An aspartate flanked by two tyrosines is the most distinctive feature of this site on an ArsR family transcriptional regulator from Thermoprotei. Around this helical patch lie several arginines and a strand bearing a phenylalanine. The binder is an antibody Fv. All structures here are computed, and every statement about binding rests on calculation, not experiment.

Target sequence: MSVLLTSRGRYKILKVIYDYGEVNISRIARETGLNYSYVRKYLNELKSAGIVNERIFGRAKMYSINYTSSKALLVRDLLKVLDEVES

Starting design: VH: EVQLQQSGAELVKPGASVKLSCTASGFTYTLPLIHWVKQRPEKGLEWIGRINLNNDNTKYDPKFQDKATITADTSSNTAYLQLSSLTSEDTAVYYCAGVEAETMQYWGQGTTLTVSS VL: DIQMTQSPASLSASVGETVTITCRASGNIYGYLAWYQQKQGKSPQLLVYNANNLADGVPSRFSGSGSGTQYSLKINSLQPEDFGSYYCQHNSPLSVTFGGGTKLEIK

A model of the two together, with the target as the first chain:
């Protein structure tokens, strides 16, 4: 959980993936305004932790939340609660 | 072969509600998003909203926020569009569209809704 | 929200001609724009995604271009099957906006 709560930047990345359902890294960087290298590093951490899935579509790497992981379900529930508070 | 299959045509009275369905079949993974799109005769395409089939997160165009309710049943890969307090303005063809690579790649055949007294 | 202004609203052309349809966004959309074709009585079909990538099965006479706020769909050497309606779309999971459409008719 420390991976999730250490910065607004990390929250923004997860929020974009949650909202898009499945999204490529370039779009994540653009939507968050974060440095591409930072986004790539965090996505690799999330993938290694089993929180996101990566799949290839053409030349693009697409990222989505891994709903078979208990860690990812906690992320989903947190993002859902935060989404409700912000509306 | 992958496809989105929509429920059949509906003829309903003003003031009633209706629930349209859109089922995804032939996919090897759960589609991330299903969109609903309205098209009135001689009008263009209007986005109603969309749902994430994995987490039930929804977003709506403000024009439809009090008219439409989008839900999903992930176990059957089905999205639903419920329209309430129907008027003649709701007479239209309603499409569902499935997203792949951030784009509406797959479209259902459309469901015709006629609201008539 | 991004608004999409599509022009022209209608267009008459002959088989063999080259036509261009344009779409202007109210703000930078970074190439996240799709083009759809809709033939009368049928569902929309994807032609172009991410501004300039042809969808599978789309003939090479179609091409998309543009960046920032200005985007175009070009159809070279029109064929009889190309007549119908065309829509641009800004691709966002938070808010989707279609252009008003262009009806392409045979002259």

Binder residues are labelled heavy or light and numbered sequentially along each chain, not by an antibody convention; unlabelled residues belong to the target. Each variant is built on and compared with the reference, the best design so far.

## Variant 1: light 30 and 32

Light Y30W and Y32E replace CDR-L1 tyrosines that both rest against R30, with light Y32 also touching R27. The variant ranks worse. The tryptophan keeps the R30 contact and the glutamate forms salt bridges with both arginines, but heavy N57 loses its hydrogen bond to D83. Charge pairing may be a poor trade for an aromatic ring here, although the tryptophan could also be responsible.

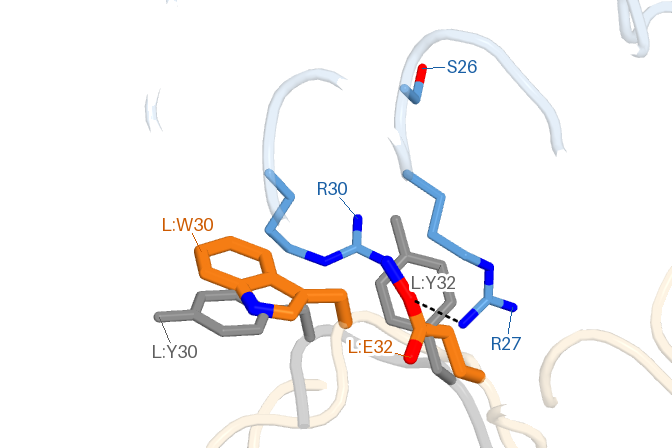
Light Y32E and Y30W near S26, R27 and R30, with old side chains gray, new ones orange and target residues blue. These views use one predicted model apiece and draw its polar contacts as dashes; only those that persist from model to model count as bonds in the text.

## Variant 2: heavy 29 and 52

Heavy Y29D changes a residue that grazes R55, and heavy N52F one that lightly contacts Y18, G21 and Y67. Predicted binding is greatly reduced, and the complex cannot be modelled reliably. Such faint original contacts explain little, though phenylalanine may be too bulky for this spot in CDR-H2.

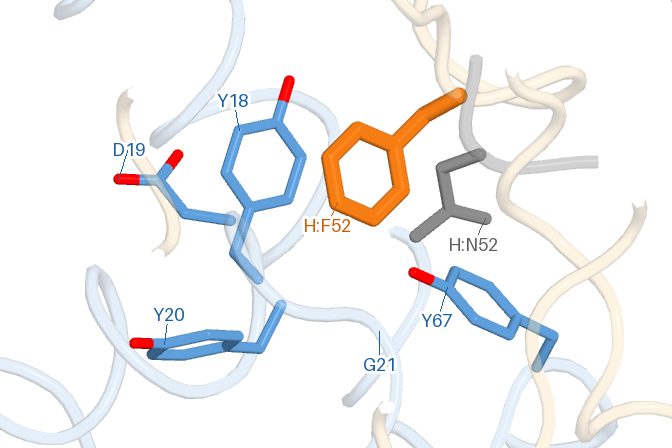
Heavy N52F beside Y18, D19, Y20, G21 and Y67.

## Variant 3: heavy 29, 33 and 100

Heavy Y29R, L33H and E100S alter, respectively, the faint R55 contact, packing against Y20, and a glutamate that pairs with R55 and touches F57. This variant scores below the reference and docks differently. The arginine bridges to D77 and bonds through its backbone to R76, the histidine only brushes G21, and the serine finds no lasting partner. Losing the Y20 and R55 contacts plausibly unsettles the original pose.

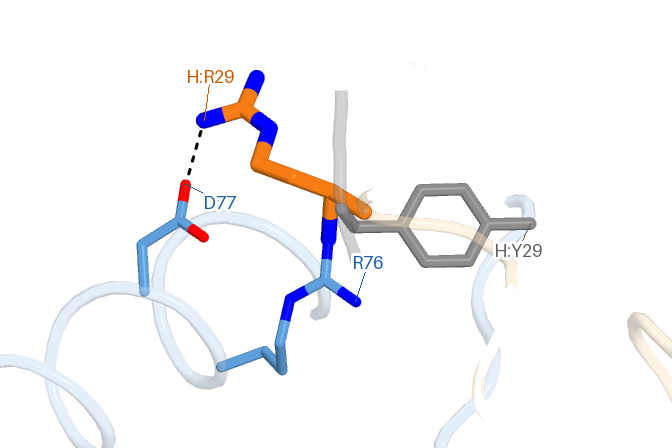
Heavy Y29R near R76 and D77, with the old binder superposed on the new pose.

## Variant 4: heavy 29 and 55

Heavy Y29W enlarges the ring near R55, while heavy N55K replaces an asparagine lying against Y18, Y67 and R76 and hydrogen-bonded to Y67. Predicted binding is essentially unchanged, so the reference stays. The tryptophan settles against R55 and heavy D56 pairs with K80, but the lysine has no steady contact and packing against Y20, G21 and E22 is lost. Gains and losses appear to cancel.

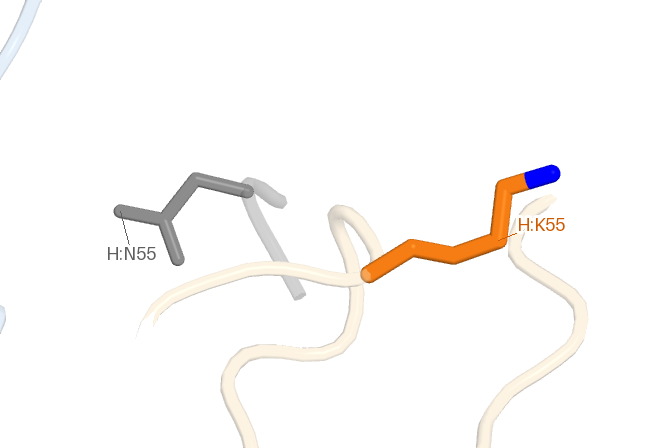
Heavy N55K, with the old binder superposed on the new pose and no target residue close enough to draw.

## Variant 5: heavy 32, 52 and 101

Heavy P32T, N52D and A101I touch each heavy-chain CDR. The proline sits against G21 and E22, the asparagine grazes Y18, G21 and Y67, and the alanine meets F57. The combination is predicted to be very damaging, with no dependable docking. Added charge or branching could disturb the fit, but the cause cannot be separated.

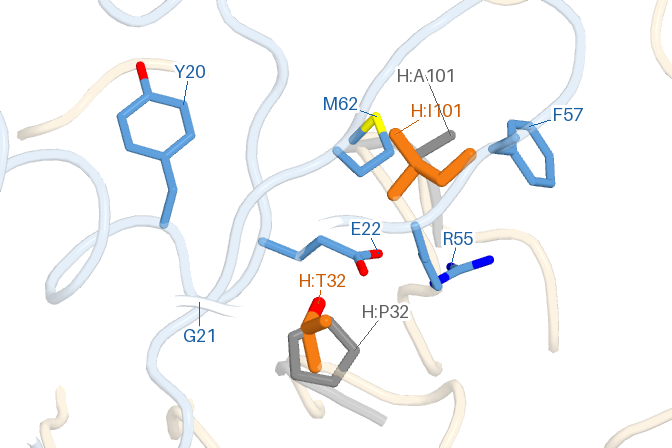
Heavy P32T and A101I near G21, E22 and F57, with the variant superposed on the earlier pose.

## Variant 6: heavy 30 and 54

Heavy T30R changes a residue with no steady target contact, and heavy N54F one that touches Y67. The pair is predicted to improve binding and becomes the reference. The phenylalanine covers both G21 and Y67, while the arginine has no steady partner. Heavy N52 and N55 gain hydrogen bonds to the Y18 backbone, though heavy N55 loses its bond to Y67. Ring packing is the likelier contributor, but it is not tested alone.

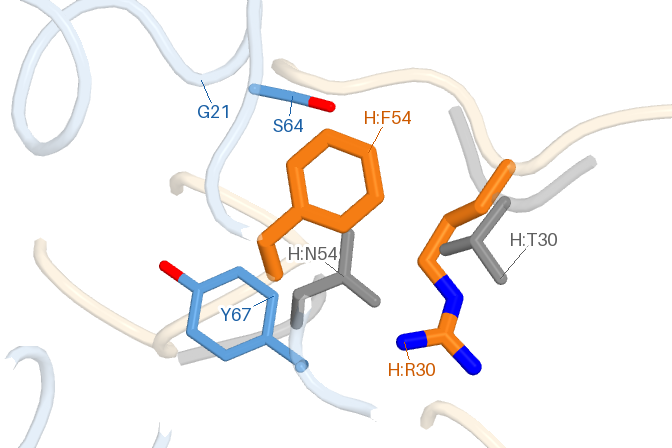
Heavy N54F and T30R near G21, S64 and Y67.

## Variant 7: light 32 and 92

Light Y32A removes the ring lying against R27 and R30, and light S92R lengthens a residue that skims Y20 and R27. Predicted binding is reduced. The arginine pairs with E31, but the alanine hardly reaches R27, whose hydrogen bond to the light N91 backbone gives way to one with light N50. The new salt bridge apparently cannot compensate for the lost packing.

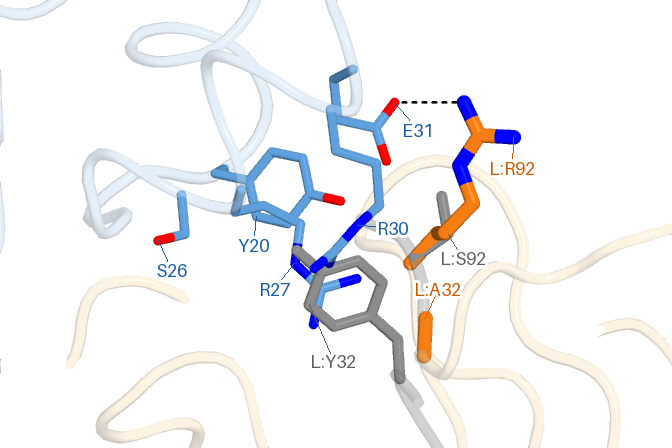
Light Y32A and S92R near Y20, R27, R30 and E31.

## Variant 8: heavy 57 and 59

Heavy N57D and K59I replace two partners of D83: the asparagine hydrogen-bonds to it and touches Y18, and the lysine forms a salt bridge with it. The variant ranks far worse and has no trustworthy pose. Adding an acid while removing the neighbouring positive charge may leave this patch too negative to face D19 and D83.

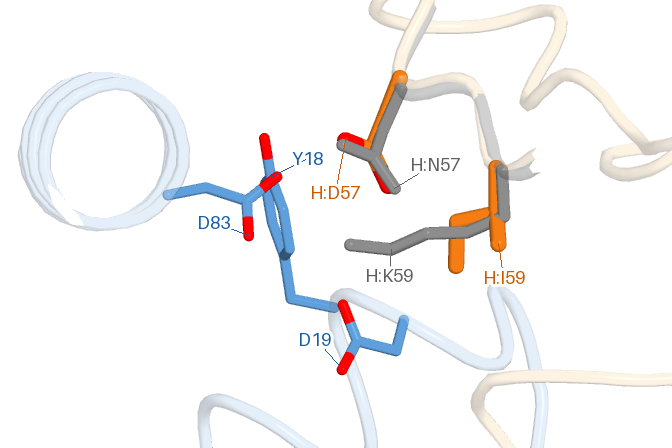
Heavy N57D and K59I near Y18, D19 and D83, with the variant superposed on the earlier pose.

## Variant 9: heavy 50 and light 32

Heavy R50K replaces an arginine bonded to the D19 backbone, and light Y32H the tyrosine against R27 and R30. The result scores far below the reference, with its placement uncertain. Both substitutions look conservative, but lysine lacks arginine's reach and bonding geometry, and histidine offers a smaller ring. Either difference could matter.

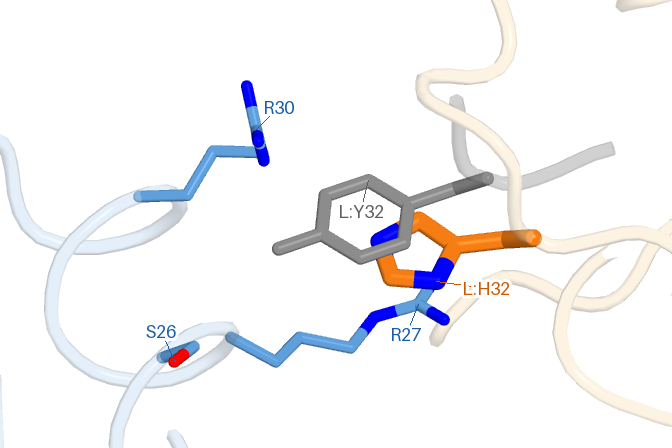
Light Y32H beside S26, R27 and R30.

## Variant 10: heavy 33 and 102

Heavy L33E puts a charge where leucine meets Y20. Heavy E102R reverses the charge of a residue that pairs with R27, bonds to the side chain and backbone of N24, and touches V23 and M62. Together they are predicted to impair binding severely, and no reliable complex emerges. Arginine would probably repel R27 and break that network, while glutamate is a poor substitute for greasy packing.

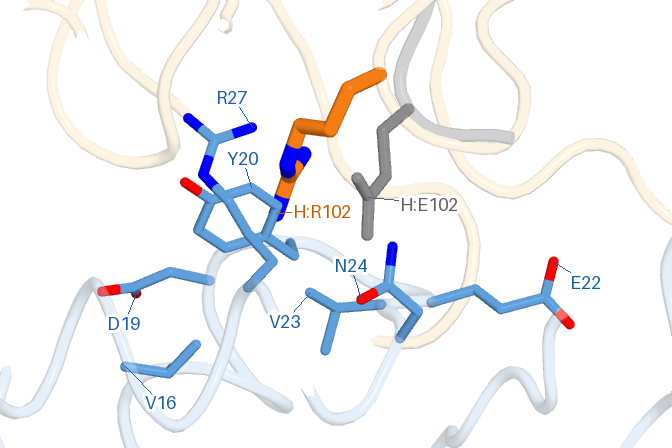
Heavy E102R near V23, N24 and R27, with the variant superposed on the earlier pose.

## Variant 11: heavy 32 and light 93

Heavy P32H and light P93R replace prolines, the first against G21 and E22, the second against D19 and Y20. Predicted binding is improved, and both substitutions are carried forward. The histidine keeps the G21 contact. The arginine lies along V16, D19 and Y20, forms salt bridges with D19 and E31, and bonds to Y20 through its backbone, although heavy K59 loses its pairing with D83. A long stem with a positive tip seems well suited to this aromatic and acidic patch, but the histidine may contribute too.

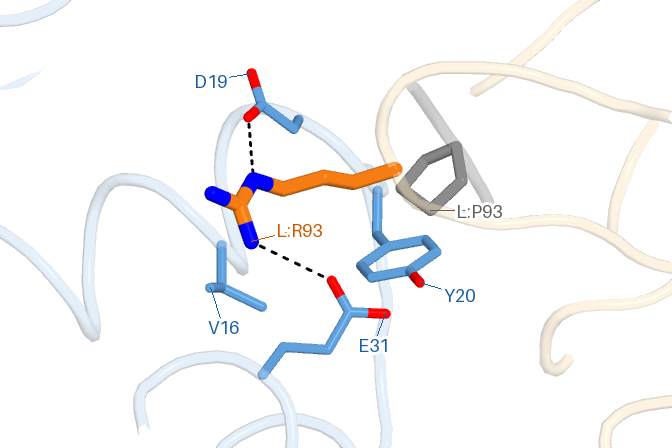
Light P93R among V16, D19, Y20 and E31.

## Variant 12: heavy 57 and light 93

Heavy N57D changes the asparagine against Y18, and light R93P restores proline in place of the arginine bridging D19 and E31. This variant ranks far worse. The Fv adopts another pose, with the proline against E22, F57 and M62 and the aspartate lacking a steady contact. The arginine probably helps fix the orientation, though the added acid confounds the comparison.

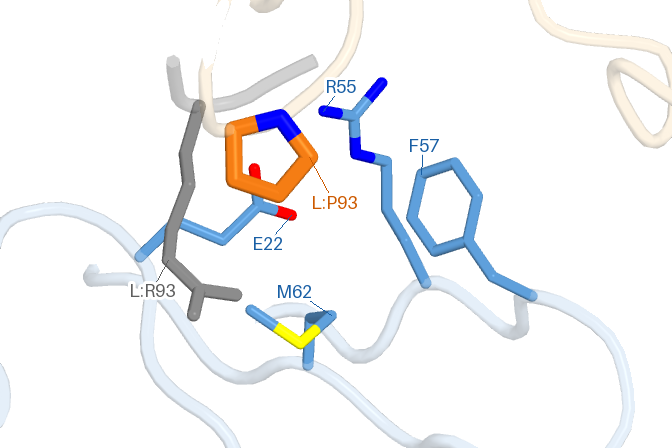
Light R93P near E22, R55, F57 and M62, with the old binder superposed on the new pose.

## Variant 13: heavy 32 and 100

Heavy H32R replaces the histidine at G21, and heavy E100W the glutamate paired with R55. Predicted binding falls sharply. The arginine retains G21 and bonds to S64, while the tryptophan lies against R55 and F57. Extra surface seems not to replace the salt bridge, whose loss leaves R55 near the positive heavy R30 without that countercharge.

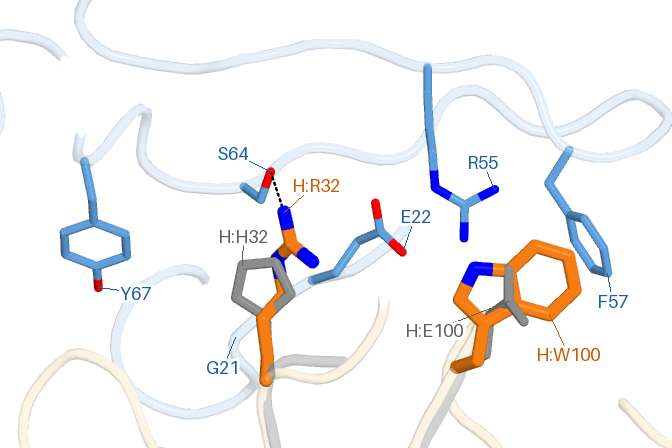
Heavy H32R and E100W near G21, R55, F57 and S64.

## Variant 14: heavy 54, light 32 and 92

Heavy F54Y adds a hydroxyl to the ring on Y67, light Y32R replaces the ring on R27, and light S92G trims a residue that grazes Y20. The set is predicted to be strongly damaging. The tyrosine keeps Y67 and gains a backbone bond to R76, and the glycine makes only faint contacts. The new arginine sits against R27, making repulsion a likely cause.

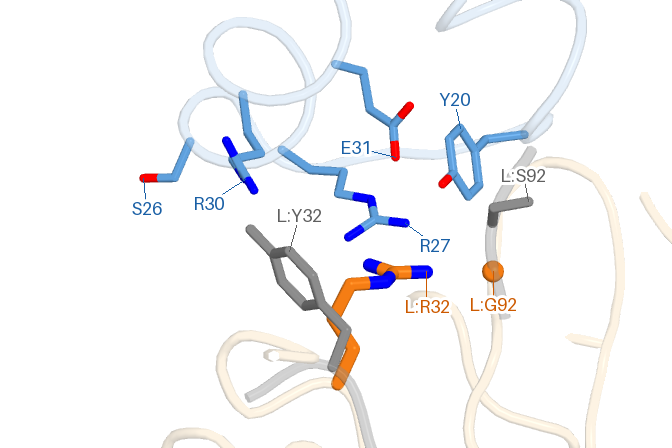
Light Y32R and S92G near Y20, R27, R30 and E31.

## Variant 15: heavy 55, 57 and 105

Heavy N55S shortens the residue that contacts Y18, Y67 and R76 and bonds to Y67. Heavy N57D changes its neighbour on Y18, and heavy Q105H a glutamine that brushes F57. The variant scores far above the reference and replaces it. The serine hydrogen-bonds to Y18, nestles against R76 and K80, and bonds to K80 through its backbone. The histidine rests on F57, and heavy N52 now bonds to Y67.

A small polar residue may let CDR-H2 seat more closely. The aspartate still touches Y18 but lies near the like charges of D19 and D83. Since it also appears in variants 8 and 12, its effect may depend on its partners, or it may simply be outweighed here.

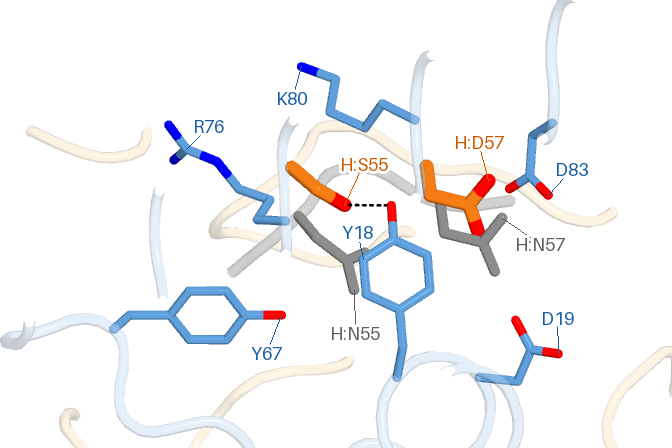
Heavy N55S and N57D among Y18, D19, Y67, R76, K80 and D83.

## Variant 16: heavy 55 and 100

Heavy S55M replaces the serine bonded to Y18 and K80, and heavy E100L the glutamate that pairs with R55 and touches F57. The pair ranks worse. Methionine keeps the backbone bond to K80 and packing against Y18 and R76, but loses the hydrogen bond to Y18. Leucine scarcely reaches R55 or F57. Both lost polar interactions plausibly contribute.

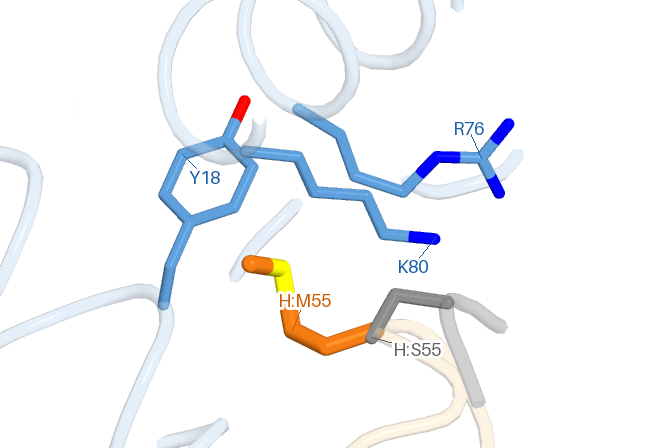
Heavy S55M beside Y18, R76 and K80.

## Variant 17: heavy 55, 57 and 105

Heavy S55I again replaces that serine, heavy D57L the aspartate on Y18, and heavy H105Y the histidine on F57. Predicted binding is much reduced. Isoleucine touches Y18, Y67 and R76 without the serine's hydrogen bonds, leucine stays on Y18, and tyrosine only skims F57. Removing the like charge near D19 and D83 apparently does not offset these losses.

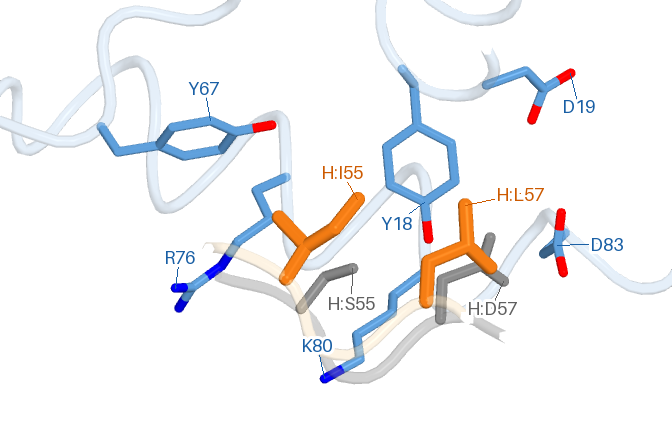
Heavy S55I and D57L among Y18, D19, Y67, R76, K80 and D83.

## What the predictions favor

The best design is variant 15, which ranks far better than the start and has a confidently modelled interface. It carries heavy T30R, P32H, N54F, N55S, N57D and Q105H, plus light P93R.

Final design: VH: EVQLQQSGAELVKPGASVKLSCTASGFTYRLHLIHWVKQRPEKGLEWIGRINLFSDDTKYDPKFQDKATITADTSSNTAYLQLSSLTSEDTAVYYCAGVEAETMHYWGQGTTLTVSS VL: DIQMTQSPASLSASVGETVTITCRASGNIYGYLAWYQQKQGKSPQLLVYNANNLADGVPSRFSGSGSGTQYSLKINSLQPEDFGSYYCQHNSRLSVTFGGGTKLEIK

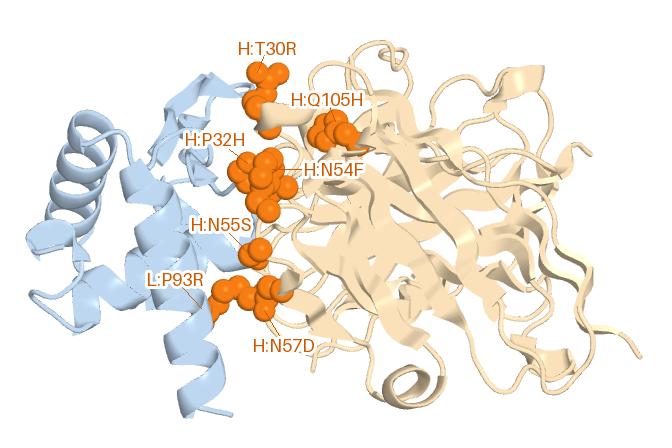
The final complex, with the target pale blue, the binder pale orange and side chains that differ from the start as orange spheres.

Because substitutions always come in groups, preferences at single positions are inferences. The predictions favor charges matched to particular partners: arginine at light 93 for D19 and E31, glutamate at heavy 100 for R55, and glutamate at heavy 102 for R27 and N24.

They also favor packing from light Y32 on R27, heavy L33 on Y20, heavy F54 on Y67, and histidines at heavy 32 and 105 on G21 and F57. In CDR-H2, heavy R50 and N52 supply hydrogen bonds to the D19 backbone and Y67, while a small hydroxyl side chain at heavy 55 suits the space among Y18, R76 and K80. The case for heavy R30 and D57 is less clear, as both sit near like charges.

The changes to avoid, judging by these models, are replacing light Y32, removing the acids at heavy 100 or 102, putting bulk or charge at heavy 52, making heavy 33 polar, and filling heavy 55 with a larger hydrophobic residue. A new salt bridge is not enough to raise predicted binding when the surrounding fit is lost.